# Substitutions in a minibinder against an Emticicia response regulator

The target was a response regulator from Emticicia.

Target sequence: MMNNLEKNEQKRCVLLVDDDKIINFMHQKLIKNCELPYPVEVVMSGQEALDYLTGKGAFEGIENRMLPGLVLLDINMPVMDGWAFLENYCTIDEKLRKGVFIVMLTSSIDPADKRRAEQNKDVRLYVNKPLTKGNLLKIIESYSQYLSNQISV

Starting binder sequence: QEFSSLDAEDRVEMMVEFMIYLLEANGGDDFDDGDSDEAIELFLEFLEVFGIDPDDVDAKFVRKVEKYFKKHDIPEPVQRLLRRLLRRVQQ

Computed backbone of the complex, before any changes:
């Protein structure tokens, strides 16, 4: 009989990190309409994203918290923006960072922001908003390739 | 949820932002002339999630929407989509 735990060990959620409730609503519907096989979790700030990743704050005591795999990270958030999140992210336990694929979502047309994202070793993709079916499917393709490399390596 | 505490102008701004995202996510095209059932269903779900009572979409509210369009130079495709959906809600 197959061991269902082994079949499900690598199941991870998509974590949406954005303080804009309308954007979160749209991204959840887009993911649902693309029939992607990932549960979606939403946090409204960089601090909540860190708490979700580490199982702290509002997420303390949730024993079966699904770890994020794909993280869609907005840059412009109050208090802790996407860049400040990345600074804190690099200091958390390395085992919690393994298997995480961070995509920065931005409305910025500033080439300096793109260069900054390209220089950050934790940022896998830098994608302009709005999130469309087309660029979401490209993100998912890149994430799938990342997962294949993690297992092979 | 804090949606029900928003004033009318904040609600119009949210609707416009939603229309912009919806159009751009669908390649910038206007929806079919008959307005798809998917678009109206999604809009009604948006209203529910954000605490906007469909019965509050009356002539007074629509006038605030039109004022907002002029004040903020909203693109015509966005205006047409929102007007169409609001009309569907009012029926």
């Amino acid at each position: 009989m197959m061991n269902n735990l082994e079949k499900n060990e690598q199941k991870r959620c998509v974590l949406l990190v954005d303080d804009d409730k309308i954007i979160n609503f749209m991204h959840q519907k887009l993911i649902k309409n693309c029939e992607l096989p990932y549960p979606v979790e939403v946090v409204m700030s960089g601090q909540e994203a860190l708490d979700y990743l580490t199982g702290k704050g509002a997420f303390e005591g949730i024993e079966n918290r699904m770890l994020p795999g794909l993280v869609l990270l907005d840059i412009n958030m109050p208090v802790m923006d996407g860049w400040a999140f990345l600074e804190n992210y690099c200091t958390i336990d390395e085992k919690l960072r393994k298997g995480v694929f961070i995509v920065m979502l931005t409305s910025s047309i500033d080439p300096a922001d793109k260069r900054r994202a390209e220089q950050n070793k934790d940022v896998r993709l830098y994608v302009n908003k709005p999130l469309t079916k087309g660029n979401l499917l490209k993100i998912i393709e890149s994430y799938s390739q990342y997962l294949s490399n993690q297992i092979s390596v | 949820q804090e949606f029900s505490s928003l004033d009318a102008e904040d609600r119009v701004e949210m609707m416009v932002e939603f229309m912009i995202y919806l159009l751009e996510a669908n390649g910038g095209d206007d929806f079919d002339d008959g307005d798809s059932d998917e678009a109206i269903e999604l809009f009604l779900e948006f209203l529910e999630v954000f605490g906007i009572d469909p019965d509050d979409v009356d002539a007074k509210f629509v006038r605030k929407v039109e004022k907002y369009f002029k004040k903020h130079d909203i693109p015509e495709p966005v205006q047409r989509l929102l007007r169409r959906l609001l009309r569907r809600v009012q029926q």

All structures and effects on binding described here were computed, not measured in an experiment.

## Mutant 1: N26F

Binder N26, in helix 1, had no stable contact with the target. Replacing it with phenylalanine was expected to reduce affinity relative to the starting design, the initial reference. The mutant could not be placed reliably on the target, so its contacts offered no explanation.

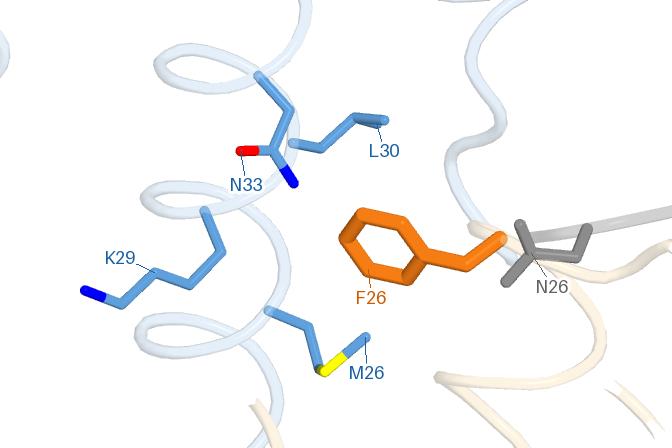
N26F overlaid on the reference pose near target M26, K29, L30 and N33, with the old side chain gray, the new one orange and target residues blue. Throughout, dashed lines are the polar contacts of just the one model drawn; the text goes by what most predictions agree on, which may be fewer bonds.

## Mutant 2: M14L

In helix 1 of the binder, M14 rested against target I22. Leucine here lowered the predicted affinity. L14 still touched I22, and binder E17 no longer sat close to the like charge of target D20. Neither observation explained the loss, though flexible methionine may have fitted I22 better than branched leucine.

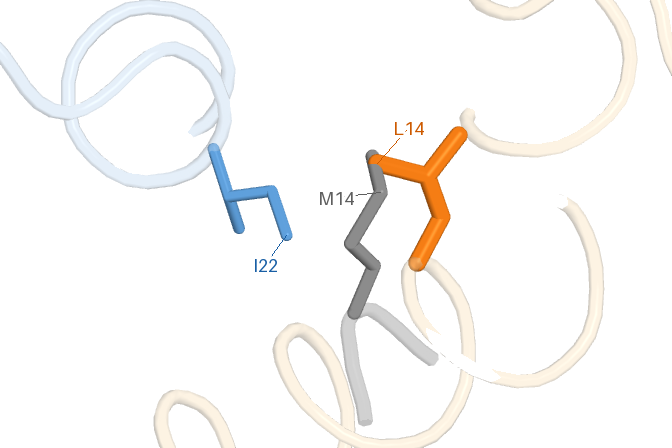
M14L beside target I22.

## Mutant 3: F46M

Binder F46, in helix 2, lay against target I22 and F25. The change to methionine was expected to reduce affinity sharply. No dependable binding arrangement emerged, suggesting that a flexible hydrophobic chain could not stand in for the flat, rigid ring.

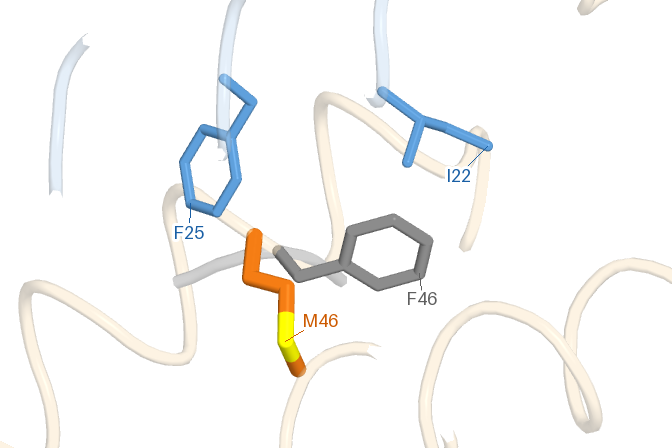
F46M with target I22 and F25.

## Mutant 4: F18N

From helix 1, binder F18 contacted target I22, F25 and M26. Predicted affinity fell steeply with asparagine, and the binder's position became uncertain. A small polar amide probably could not cover this hydrophobic patch and would be costly to bury against it.

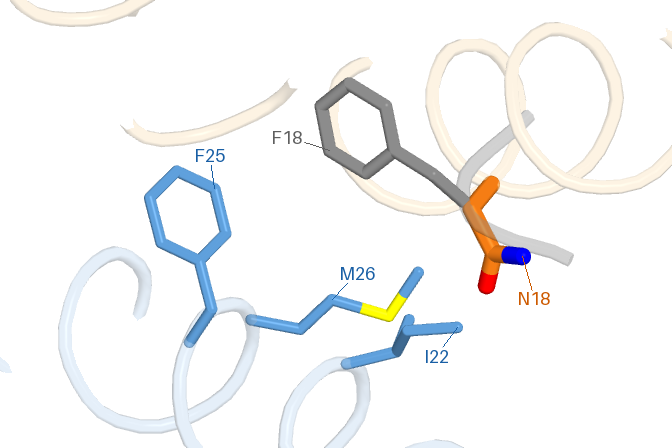
F18N with target I22, F25 and M26.

## Mutant 5: F46Y

This substitution added a hydroxyl to binder F46, the ring adjoining target I22 and F25. A large reduction in affinity was expected, and the complex could not be modelled with confidence. The hydroxyl may have lacked room or a hydrogen-bond partner. Together with F46M, this pointed to a need for both phenylalanine's shape and its nonpolar character.

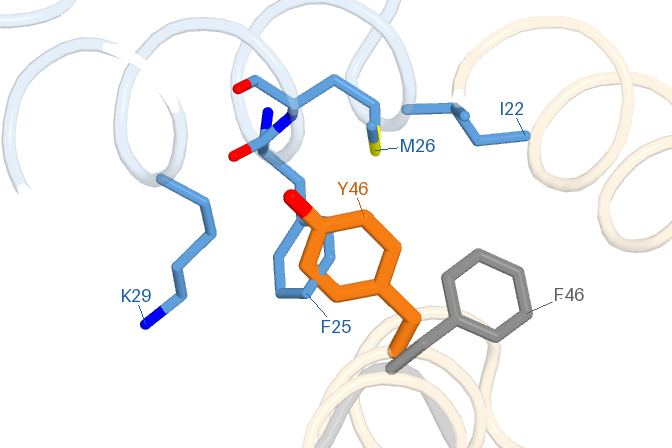
F46Y overlaid on the reference pose, with target I22, F25, M26 and K29.

## Mutant 6: Y21L

Binder Y21, in helix 1, touched target I23, M26, H27 and P130 and formed a hydrogen bond with H27. Leucine in its place was expected to enhance affinity, and Y21L became the reference.

L21 kept target I23, M26 and P130, gave up H27 and reached I22, while binder L22 lost contact with target M26. The smaller aliphatic side chain probably fitted these nonpolar neighbours well enough to outweigh the lost hydrogen bond.

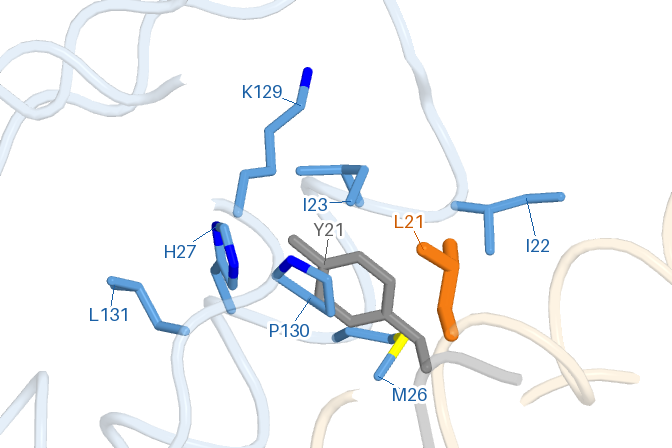
Y21L among target I22, I23, M26, H27, K129, P130 and L131.

## Mutant 7: A25S

In the new reference, binder A25 of helix 1 sat against target P130. Serine reduced the modelled affinity. S25 only grazed target M26, P130, L131 and T132, so its hydroxyl may have loosened a small nonpolar contact without gaining anything in return.

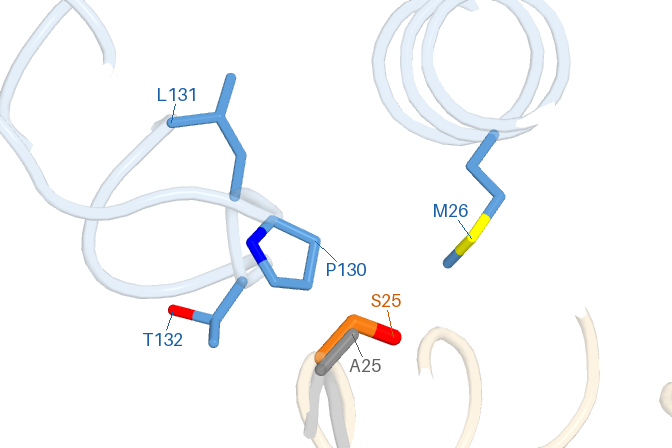
A25S near target M26, P130, L131 and T132.

## Mutant 8: N26F

Binder N26, still without a steady partner on the target, was changed to phenylalanine in the Y21L background. Affinity was expected to drop.

F26 reached target M26, K29, L30 and N33. Binder L22 regained target M26 and binder E38 hydrogen-bonded to target N33, but binder L42 came away from target F25. The bulky ring may have won its contacts by disturbing more useful packing.

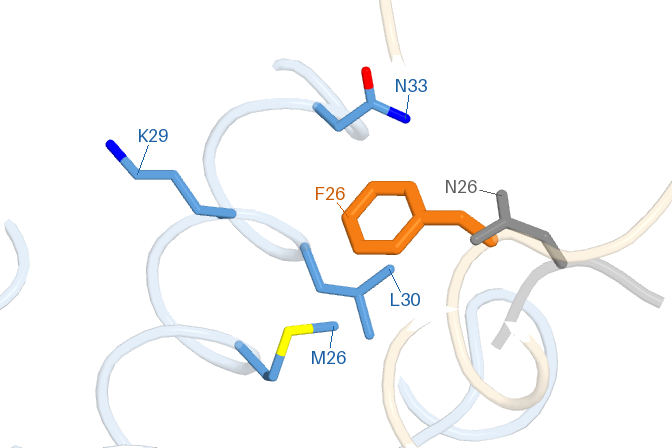
N26F with target M26, K29, L30 and N33, the reference binder superposed on the mutant's pose.

## Mutant 9: E17K

Binder E17, in helix 1, leaned on target I22, with its negative charge close to that of target D20. Reversing the charge with lysine enhanced the predicted affinity, making Y21L/E17K the reference.

K17 preserved the I22 contact, presumably through its long hydrocarbon stem. No salt bridge to D20 appeared, so relief of repulsion was the likeliest source of the gain.

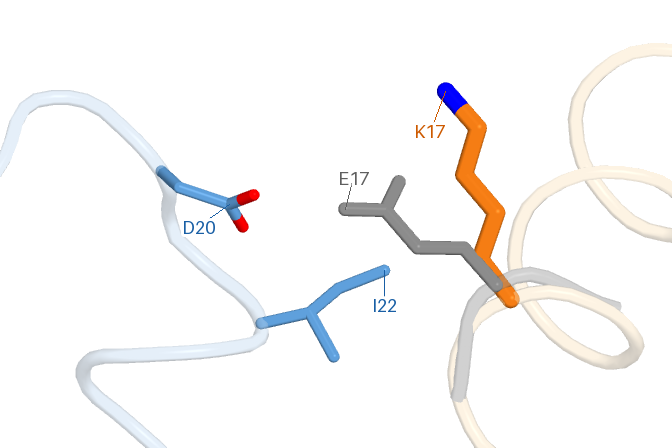
E17K beside target D20 and I22.

## Mutant 10: E45F

On helix 2, binder E45 contacted target F25 and K29 and made a salt bridge with the latter. Phenylalanine was expected to reduce affinity greatly. The mutant had no trustworthy placement. Losing the charge pair was a plausible cause, although the ring's bulk could also have interfered.

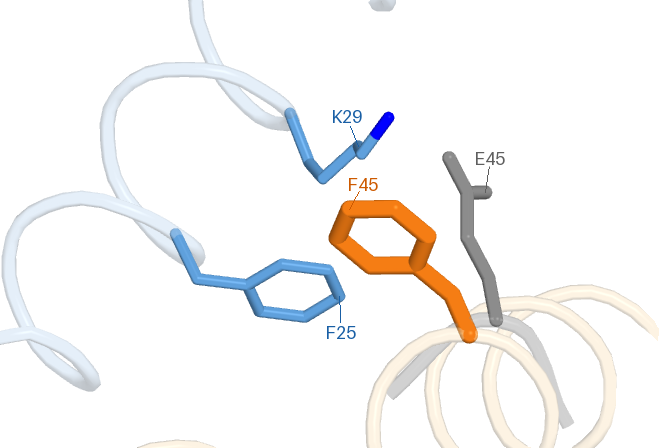
E45F overlaid on the reference pose, with target F25 and K29.

## Mutant 11: L42I

Binder L42, also in helix 2, nestled against target F25 and K29. Its isomer isoleucine gave a lower computed affinity. I42 lost K29 and merely brushed target F25 and N33. Branching nearer the backbone probably kept the side chain from filling the same space.

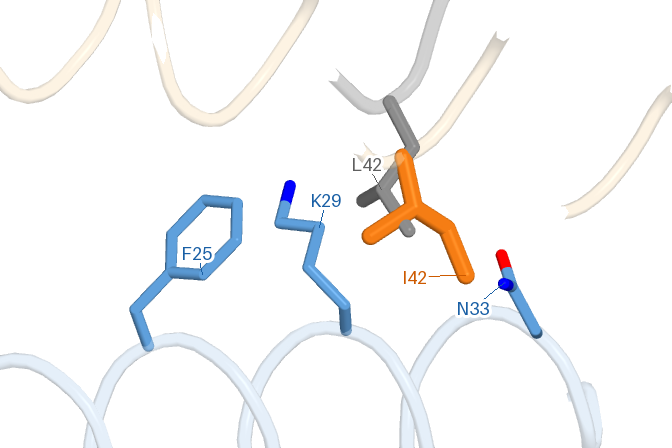
L42I with target F25, K29 and N33.

## Mutant 12: A25S

Binder A25, which touched target P130, was replaced by serine again, now in Y21L/E17K. Expected affinity was essentially unchanged, and the reference kept alanine. This time S25 held on to P130 and hydrogen-bonded to the backbone of target L131. That bond may have just repaid the cost of burying a hydroxyl.

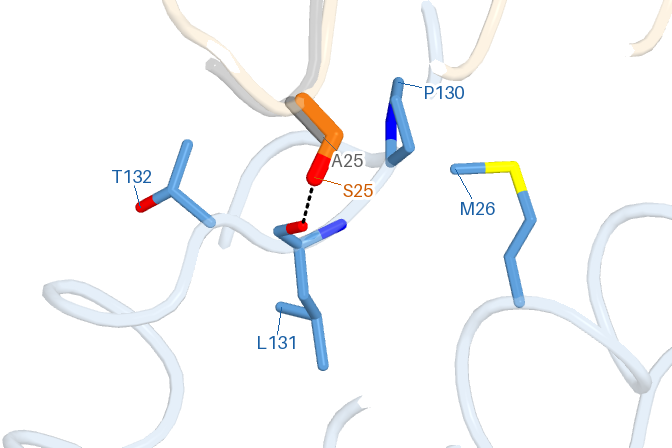
A25S alongside target M26, P130, L131 and T132.

## Mutant 13: F50L

The ring of binder F50, in helix 2, met target K21, I22 and F25. With leucine, a reduction in affinity was predicted. L50 made no lasting contact with the target, probably because it was too short to span the gap.

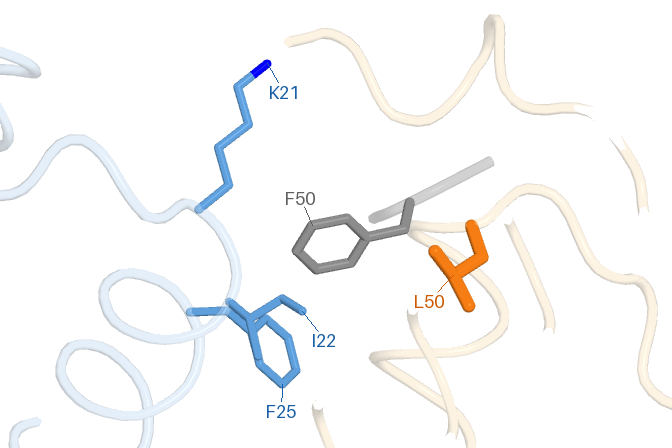
F50L with target K21, I22 and F25.

## Mutant 14: N26F

Phenylalanine replaced binder N26 in Y21L/E17K, where the asparagine had no consistent target contact. The substitution was expected to reduce affinity.

F26 lay against target M26 and L30, and binder L22 recovered target M26, but binder A25 lost target P130. As in mutant 8, new contacts came at the expense of an existing one, suggesting that the ring shifted how the binder sat.

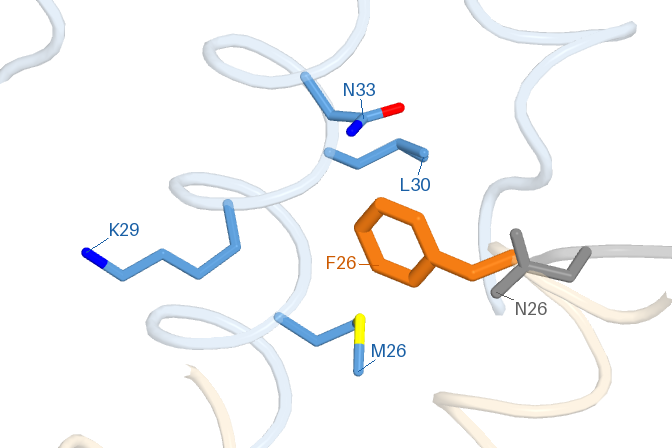
N26F near target M26, K29, L30 and N33, with the reference binder superposed on the mutant's pose.

## Mutant 15: F3Y

Binder F3 lay in a loop and did not steadily engage the target. Tyrosine left predicted affinity about the same and was not carried forward. Y3 also stayed out of the interface, which likely explained why the added hydroxyl mattered so little.

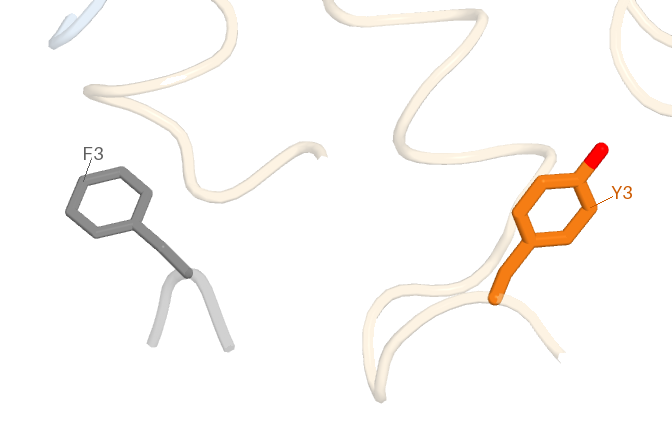
F3Y with the reference binder superposed on the mutant's pose and no target residue near enough to draw.

## Mutant 16: A25N

Asparagine took the place of binder A25, the neighbour of target P130. Affinity was expected to fall substantially. N25 lost P130 and only skimmed target L131 and T132, although binder L22 regained target M26. Given that serine was at best neutral, the larger polar amide was probably too much for the space beside this target loop.

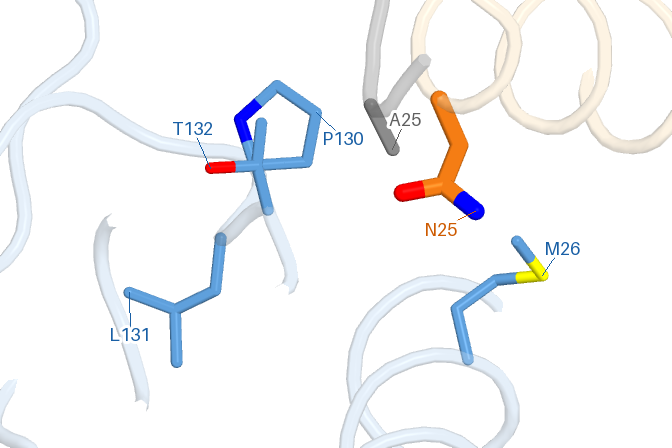
A25N near target M26, P130, L131 and T132.

## Mutant 17: L21E

Binder L21 sat among target I22, I23, M26 and P130. Glutamate here reduced the predicted affinity. The binder adopted a different pose, in which E21 hydrogen-bonded to the backbone of target K133. The cost of burying a charge among hydrophobic residues plausibly drove the rearrangement.

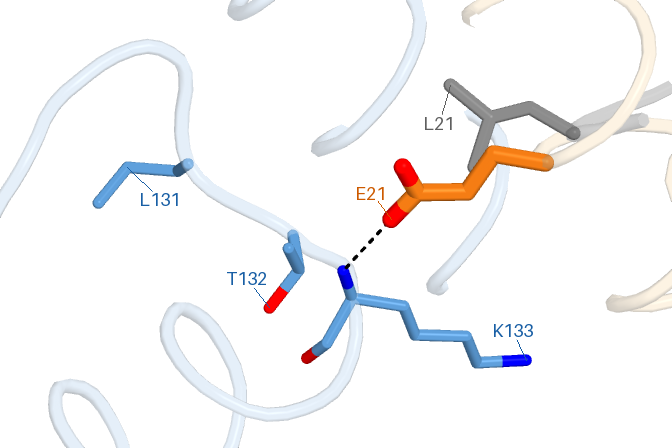
L21E with target L131, T132 and K133, the reference binder superposed on the mutant's pose.

## Mutant 18: F46L

Binder F46, still in contact with target I22 and F25, was changed to leucine. This was expected to reduce affinity severely, and no reliable bound structure was obtained. With methionine and tyrosine faring similarly, the site appeared to need an unmodified phenyl ring, whether to fit the target or to support the binder's own helices.

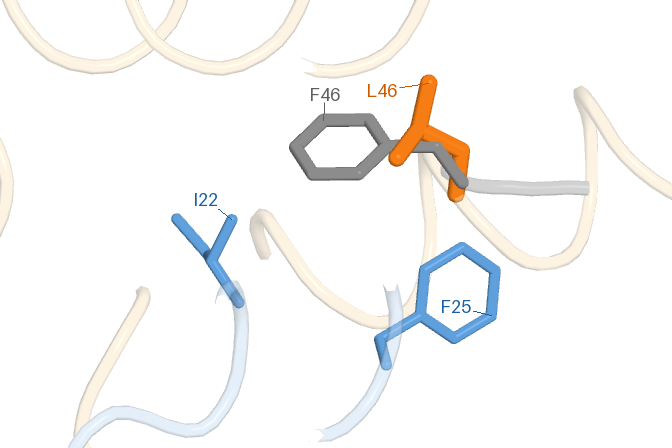
F46L with target I22 and F25.

## The final design

The best design was Y21L/E17K. Its predicted affinity was far higher than that of the starting binder, and its interface was modelled with confidence.

Final binder sequence: QEFSSLDAEDRVEMMVKFMILLLEANGGDDFDDGDSDEAIELFLEFLEVFGIDPDDVDAKFVRKVEKYFKKHDIPEPVQRLLRRLLRRVQQ

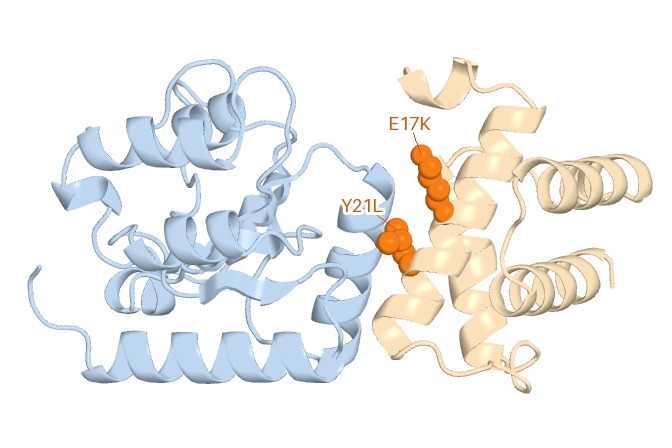
The whole final complex, with the target pale blue, the binder pale orange and the side chains changed by Y21L/E17K as orange spheres.

## What the predictions favored

The predictions favored close hydrophobic cover of target I22, F25 and M26, supplied by phenylalanines at binder positions 18, 46 and 50, with M14 and L42 alongside. Shape mattered as well as hydrophobicity, since even conservative substitutions at 14, 42, 46 and 50 lowered expected affinity. At binder position 21, between target I22, I23, M26 and P130, leucine was preferred to tyrosine or glutamate. Binder E24 and V49 also touched the target but were never varied.

Around this patch, the favored charges complemented the target's: lysine at binder position 17, where glutamate had faced target D20, and glutamate at 45, paired with target K29. Binder position 25 was best kept small, with alanine against target P130.

The changes to avoid were polar or charged groups in the hydrophobic centre, smaller replacements for the interface phenylalanines, loss of the salt bridge, and phenylalanine at binder position 26, which reduced predicted affinity in every background tried, even when it added contacts.